A binder for this site faced a mixed chemical problem. Leucines and other nonpolar residues lay among arginines, a lysine and a glutamate, on helices and their neighbouring loops, so covering the greasy parts also meant accommodating charged groups. The target was a sigma factor-like helix-turn-helix DNA-binding protein from Morganellaceae, possibly just one domain of it, and the binder was a 113-residue nanobody. All structures and binding changes described here were computed from modelled interfaces, and none was measured.

Target sequence: MTDHDRICIGALAQLFPELSPAEQQVVILNAVMNMSTKGIAKYRGVEVTSIETVFLRARKKLNCQTINELRGVVNLRIMARQFLPSEKALLSLEL

Starting nanobody: EVQLVESGGGVVQPGGSLRLSCVASRISYRLLLMAWYRQTPGNQRDWLATISLLGNTNYADSVKGRFTVSRDNAKNTVYLQMNSLRPEDTALYYCRDVYRDYWGQGTLVTVSS

Co-folded model of the target and the binder:
């Protein structure tokens, strides 16, 4: 993991203010860097069960039932940041 | 461009309540993911609450049970209801458009006797 990767992860974490710093890192490593639960545990120097607890907390905060849904929400926020700059696009999302 | 304007700050006694508002200046603009923060001098802005377009909310532990975020999408407005205020809640309060990283100017809340 390069210094540029760490900076980018930090920038992406700003999209998830409701998540703790640990939750932000774990969900981004999983959804964007495609790291497994074991890989993340090794990278952070913690037990796998610790990472599983972090995923559970993040899923509750983002209202997701599965890790696959969590990955989807994470990637959707990142993509939306890239593609929702115009007022016209945002107006079309009225409910 | 969207401009965010916070209002509703003021001076209140401990145990009191205030309701803050955050208005988006473009009337037809749909607020999506919005958040409230606060800041004391010399410190970073602290996240307090987030509300999604459909009303899903999250709160920082420090304010859970005392603060409530809500929204009125027809008015392009997000609210922060603050109850049981403490001197430690004294801060400049900001709303943020999370996707665009737009911030308002802040509204000052002072809790003192």
């Amino acid at each position: 993991m390069t210094d540029h990767d760490r900076i980018c992860i930090g920038a992406l974490a700003q999209l998830f203010p409701e998540l703790s710093p640990a939750e932000q890192q774990v969900v981004i490593l999983n959804a964007v860097m495609n790291m497994s639960t074991k890989g993340i545990a090794k990278y952070r120097g913690v037990e796998v069960t610790s990472i599983e607890t972090v995923f559970l907390r993040a899923r509750k905060k983002l209202n997701c039932q599965t890790i696959n849904e969590l990955r989807g929400v994470v990637n959707l926020r990142i993509m939306a940041r890239q593609f929702l700059p115009s007022e016209k696009a945002l107006l079309s999302l009225e409910l | 461009e969207v401009q965010l304007v916070e209002s509703g700050g003021g001076v209140v006694q401990p145990g009191g309540s205030l309701r803050l508002s955050c208005v988006a200046s473009r009337i037809s603009y749909r607020l999506l993911l919005m958040a409230w923060y606060r800041q004391t001098p010399g410190n970073q802005r602290d996240w307090l609450a987030t509300i999604s377009l459909l009303g899903n909310t999250n709160y920082a532990d420090s304010v859970k049970g005392r603060f409530t975020v809500s929204r009125d999408n027809a008015k392009n407005t997000v609210y922060l209801q603050m109850n049981s205020l403490r001197p430690e809640d004294t801060a400049l309060y900001y709303c943020r458009d999370v996707y665009r990283d737009y911030w308002g100017q802040g509204t000052l809340v002072t809790v003192s006797s």

Residues are numbered sequentially along each chain, without an antibody numbering scheme. In the starting model, the binder's CDR1 reached the target's Arg77 and Leu84, framework Trp47 lay against the target's Pro17 and Glu18, and CDR2 met Glu18 and Lys61. CDR3 spanned the target's Gln14, Leu15 and Pro17 on one side and Arg77, Ala80 and Arg81 on the other. Each variant was built on the current lead and compared with it.

## Variant 1: V98N

Val98, in the binder's CDR3, rested against the target's Leu15 and Pro17. Replacing it with asparagine was predicted to weaken binding, and the starting design remained the lead. No reliable pose emerged for the variant. Asparagine is close to valine in size but carries a polar amide, which probably made a poor partner for two nonpolar side chains.

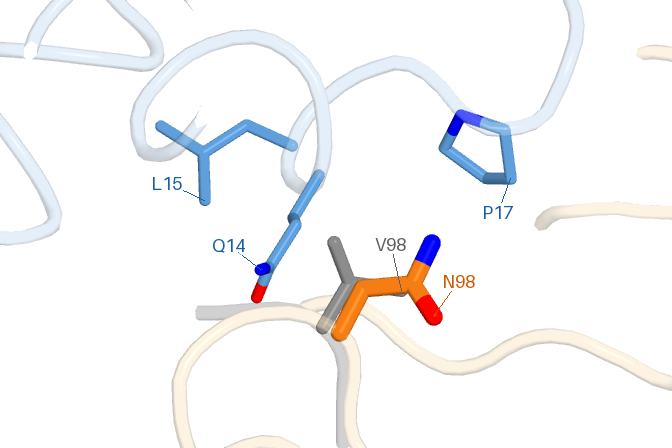
V98N beside the target's Gln14, Leu15 and Pro17, with the old side chain in gray, the new one in orange and target residues in blue. Each close-up shows one of several predicted models, with close polar atoms joined by dashes; some don't hold up in repeat predictions, and the text doesn't count them.

## Variant 2: S28R/L32S/N58F

In CDR1, Ser28 had no persistent contact and Leu32 leaned on the target's Leu84. In CDR2, Asn58 lay against the target's Glu18 and Lys61 and hydrogen-bonded to the Lys61 backbone. With all three replaced, predicted affinity rose, and this variant became the current lead.

The pose shifted. Arg28 reached the target's Glu94 and bonded to the backbone of Leu93, Ser32 only grazed Leu84, and Phe58 settled against Glu18 and Leu62. Elsewhere, the binder's Thr50 met Glu18, and its Tyr99 traded side-chain contact with Ala80 for Arg81. An aromatic ring beside a leucine and an arginine near a glutamate were both plausible gains, but their shares could not be separated.

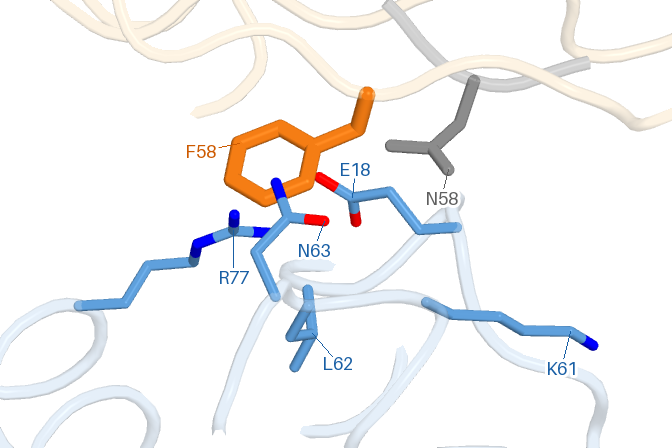
N58F among the target's Glu18, Lys61, Leu62, Asn63 and Arg77.

## Variant 3: Y99F

Tyr99, in CDR3, lay along the target's Arg77, Arg81 and Leu84. Its side chain hydrogen-bonded to the backbone of Arg77, and its own backbone bonded to Arg81. The calculation strongly disfavored phenylalanine here, and the variant could not be placed with confidence. Since only the hydroxyl had been removed, its bond to the Arg77 backbone was likely an important anchor that the ring alone could not replace.

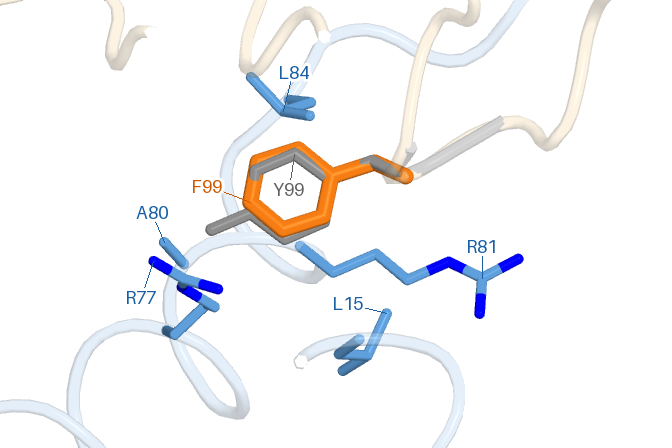
Y99F, laid onto the earlier design's pose, with the target's Leu15, Arg77, Ala80, Arg81 and Leu84.

## Variant 4: R100K

The binder's Arg100, also in CDR3, only brushed the target's Leu84, Pro85 and Leu90. Computed binding was essentially unchanged with lysine, and the lead kept its arginine. Lys100 made no lasting contact. The substitution preserved the positive charge, and the light touches it gave up had apparently contributed little.

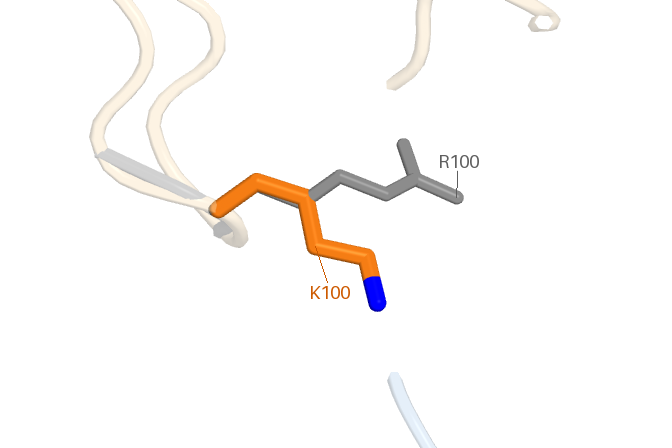
R100K, with the old binder laid onto the new pose and no target residue close enough to be drawn.

## Variant 5: F58V

Phe58 of the current lead covered the target's Glu18 and Leu62. When it became valine, predicted binding was weaker, so phenylalanine stayed. Val58 still met Glu18 but touched Lys61 in place of Leu62, while the binder's Tyr99 regained Ala80. Being nonpolar was apparently not enough, and the short, branched side chain probably lacked the ring's reach and broad face.

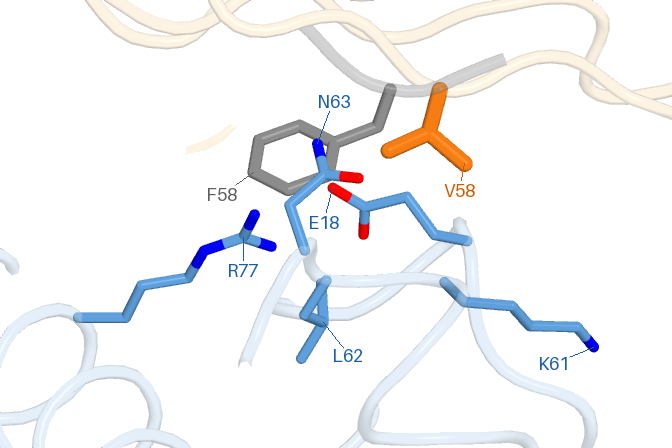
F58V with the target's Glu18, Lys61, Leu62, Asn63 and Arg77.

## Variant 6: L33Y

Leu33, in CDR1, sat against the target's Arg77. Computed binding went down with tyrosine, and the substitution was dropped. Tyr33 kept the Arg77 contact and added hydrogen bonds to the target's Glu18 and Arg77, while the binder's Arg100 moved onto Leu84. These contacts did not explain the loss. The larger ring may have crowded the site, or the new bonds may not have repaid the cost of stripping water from charged groups.

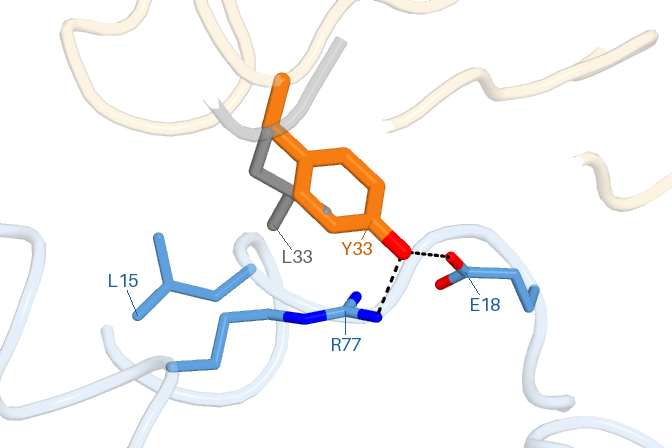
L33Y near the target's Leu15, Glu18 and Arg77.

## Variant 7: R100H

Histidine replaced the binder's Arg100, which had skimmed the target's Leu84, Pro85 and Leu90. Predicted affinity held about level, and the lead was unchanged. His100 made only glancing contact with Leu84 and Pro85. Together with the lysine result, this suggested a peripheral position where neither arginine's shape nor a full positive charge mattered much.

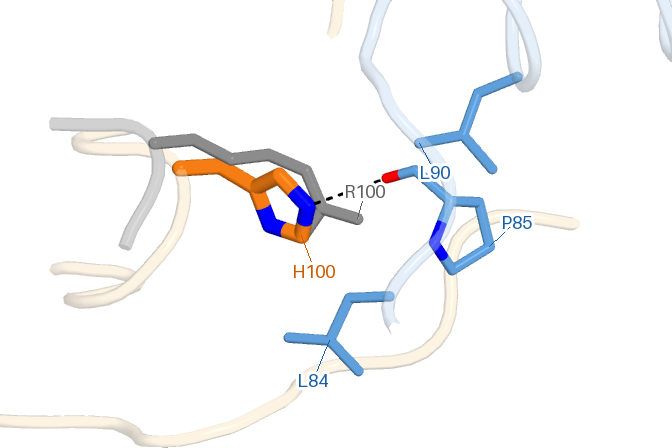
R100H beside the target's Leu84, Pro85 and Leu90.

## Variant 8: R28N/F58L/Y99M

This variant altered all three binding loops. Arg28 had contacted the target's Leu93 backbone and Glu94, Phe58 had covered Glu18 and Leu62, and Tyr99 had engaged Arg77, Arg81 and Leu84. The combination was predicted to weaken binding greatly and gave no dependable pose. Methionine lacks the hydroxyl whose removal had already been costly at position 99, but the other substitutions could also have contributed.

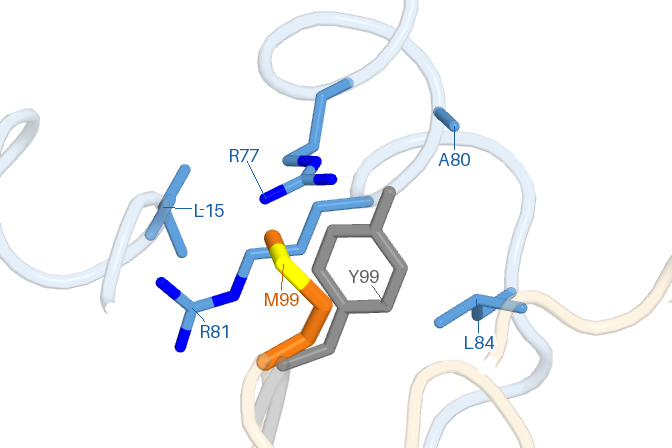
Y99M, laid onto the earlier design's pose, with the target's Leu15, Arg77, Ala80, Arg81 and Leu84.

## Variant 9: V98Q

In the current lead, the binder's Val98 rested on the target's Leu15. With glutamine in its place, predicted affinity fell sharply, and the model found no convincing arrangement of the complex. A longer amide thus did not solve the problem seen with asparagine, which again pointed to a mismatch between a polar group and this nonpolar spot.

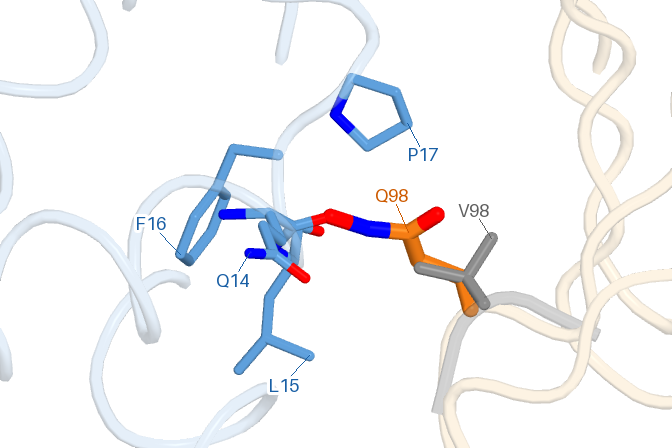
V98Q near the target's Gln14, Leu15, Phe16 and Pro17.

## Variant 10: F58Y

This substitution added a hydroxyl to Phe58, the CDR2 ring lying on the target's Glu18 and Leu62. The calculation favored it, and the variant became the current lead. Tyr58 kept both contacts and also reached the target's Asn63, although that touch did not persist in later models. Tyrosine probably preserved the aromatic packing while offering a tip better suited to polar surroundings, though no hydrogen bond from it was seen.

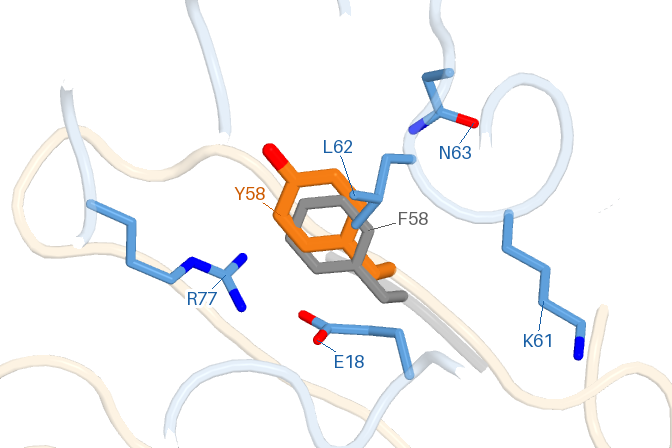
F58Y with the target's Glu18, Lys61, Leu62, Asn63 and Arg77.

## Variant 11: V98N

Asparagine was tried again at binder position 98, now alongside Tyr58, replacing the valine that sat on the target's Leu15. Predicted binding was much weaker, and valine was retained. Asn98 made only faint contact with the target's Gln14, Leu15 and Pro17, and a hydrogen bond from the backbone of the binder's Thr57 to the target's Asn63 disappeared. Losing the nonpolar contact in CDR3 may have loosened the fit as far away as CDR2.

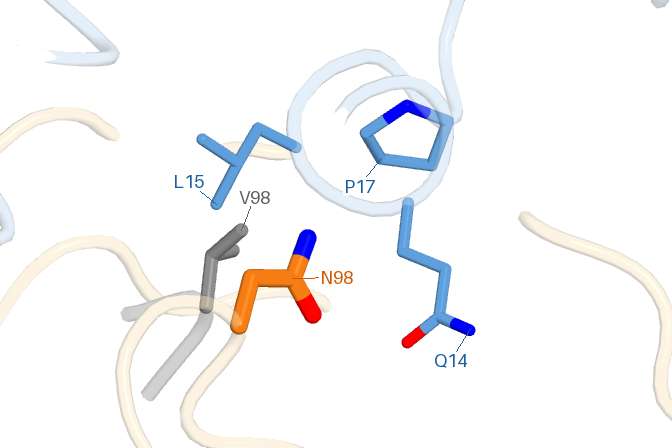
V98N beside the target's Gln14, Leu15 and Pro17.

## Variant 12: S52D

Ser52, in CDR2, had no consistent contact with the target. Aspartate there was predicted to strengthen binding, and this variant took over as the lead. Asp52 had no consistent contact either, and the binder's Arg26 lost its touch on the target's Glu94, so the contacts left the gain unexplained. A longer-range attraction to the target's arginines or an effect on loop shape was possible, but neither was demonstrated.

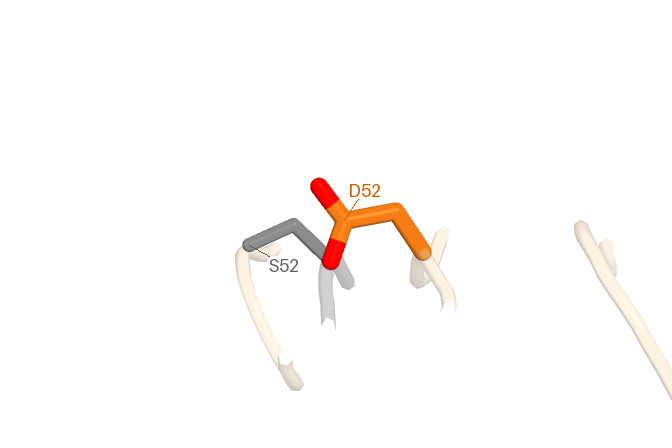
S52D, with no target residue close enough to be drawn.

## Variant 13: Y58V

Valine replaced the binder's Tyr58, which lay on the target's Glu18 and Leu62. Computed binding went down steeply, and the lead kept tyrosine. As before, Val58 touched Glu18 and Lys61 but missed Leu62. The binder also lost the bonds from Thr57 to Asn63 and from Tyr99 to the Arg77 backbone. Its Arg26 regained the target's Glu94, and its Arg28 and Arg96 bonded to the backbones of Leu93 and Gln14, respectively, without making up the difference. The ring at position 58 seemed to help seat other parts of the interface.

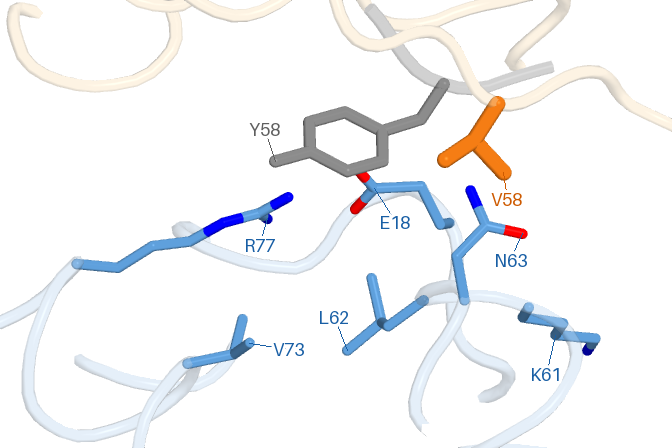
Y58V among the target's Glu18, Lys61, Leu62, Asn63, Val73 and Arg77.

## Variant 14: D52T/T57I/Y99F

In the lead, Asp52 had no regular partner, and the Thr57 backbone bonded to the target's Asn63. Tyr99 lay against the target's Leu15, Arg77, Arg81 and Leu84 and bonded to the Arg77 backbone. Replacing all three was heavily disfavored by the calculation, and no trustworthy pose resulted. Y99F alone had behaved this way in an earlier lead and might have sufficed, so little could be inferred about the CDR2 substitutions.

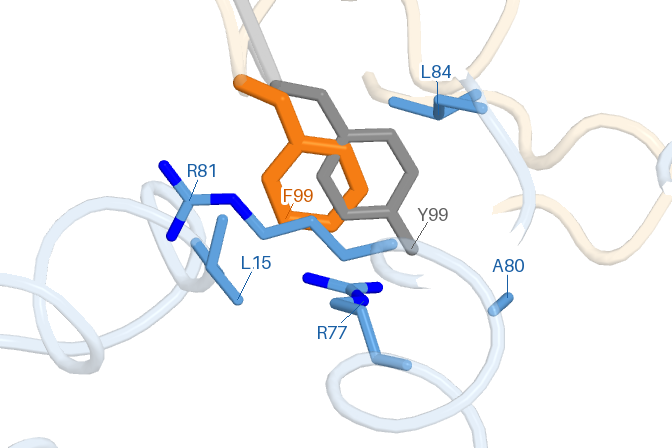
Y99F, laid onto the earlier design's pose, with the target's Leu15, Arg77, Ala80, Arg81 and Leu84.

## Variant 15: L53A/Y58N/Y99G

Leu53, in CDR2, lightly touched the target's Ala80 and Leu84. Tyr58 covered Glu18 and Leu62, and Tyr99 spanned Leu15, Arg77, Arg81 and Leu84. With smaller residues at all three positions, predicted affinity fell a long way, and the lead stood.

Ala53 had no stable contact. Asn58 hydrogen-bonded to the target's Glu18 and Asn63 but left Leu62, and Gly99 offered only a backbone bond to Arg81. The binder's Arg100 moved onto Leu84, and its Thr57 lost the bond to Asn63. The new polar contacts probably could not replace two aromatic surfaces, though no substitution could be blamed individually.

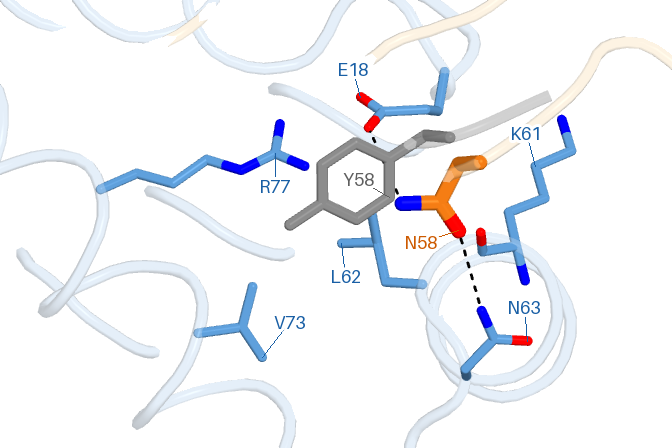
Y58N among the target's Glu18, Lys61, Leu62, Asn63, Val73 and Arg77.

## Variant 16: R30W/T50V/T57S

Arg30, in CDR1, had no enduring contact. In CDR2, Thr50 lay against the target's Glu18 and hydrogen-bonded to it, while the Thr57 backbone bonded to Asn63. Predicted binding was far weaker after these substitutions, and they were not kept. Trp30 reached the target's Leu90, Val50 shifted to Pro17, and Ser57 only grazed Asn63. Valine resembles threonine in shape but cannot hydrogen-bond to a carboxylate, so losing the bonds to Glu18 and Asn63 was a plausible cause, although the effects were not separated.

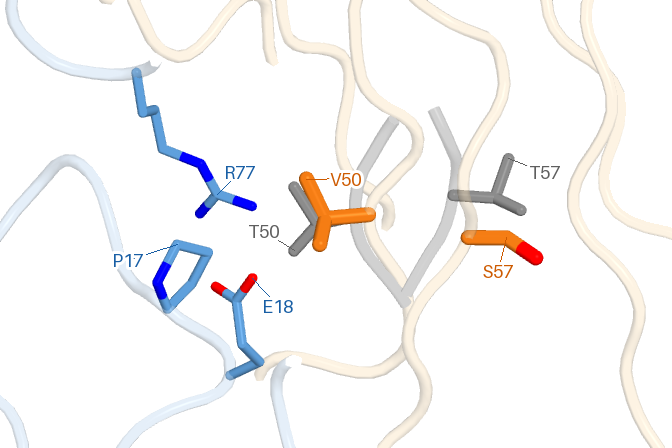
T50V/T57S with the target's Pro17, Glu18 and Arg77.

## The resulting design

The best design overall was variant 12, which differed from the start by S28R/L32S/S52D/N58Y. Its predicted binding was much stronger than that of the starting nanobody, and its modelled interface was moderately confident.

Final nanobody: EVQLVESGGGVVQPGGSLRLSCVASRIRYRLSLMAWYRQTPGNQRDWLATIDLLGNTYYADSVKGRFTVSRDNAKNTVYLQMNSLRPEDTALYYCRDVYRDYWGQGTLVTVSS

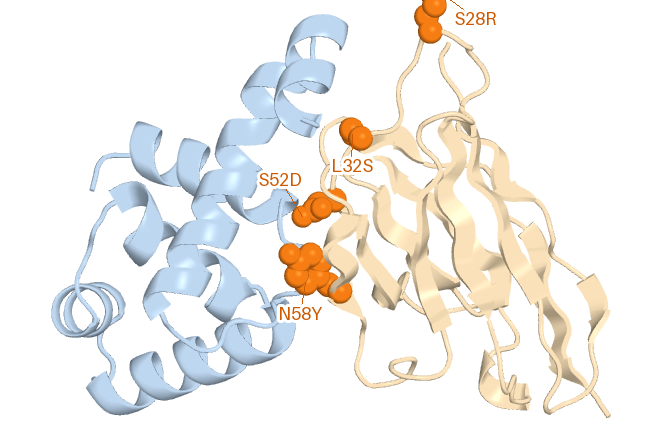
The whole final complex, with the target in pale blue, the binder in pale orange and the side chains that differ from the start as orange spheres.

## What the predictions favored

The clearest preferences lay at binder positions 58, 98 and 99. The predictions favored tyrosine at 99, with its ring against the target's Leu15, Arg77, Arg81 and Leu84 and its hydroxyl bonded to the Arg77 backbone. At 98 they favored nonpolar valine over polar amides, facing the target's Leu15 and Pro17. At 58 they favored an aromatic ring across the target's Glu18 and Leu62, with tyrosine ahead of phenylalanine.

Around this core, the binder's Leu33 was preferred to tyrosine against Arg77. Its Thr50 and Thr57 bonded to Glu18 and Asn63, and its Trp47 covered Pro17 and Glu18, but none of these was tested alone. Asp52 was favored over serine without a visible partner, Arg28 and Ser32 arrived only as part of a group, and position 100 tolerated lysine and histidine.

The calculations argued against removing the hydroxyl at 99, putting an amide at 98, shrinking 58 to valine or enlarging 33 to tyrosine. Extra hydrogen bonds did not by themselves raise predicted affinity. This site favored close nonpolar and aromatic packing, supported by well-placed polar anchors.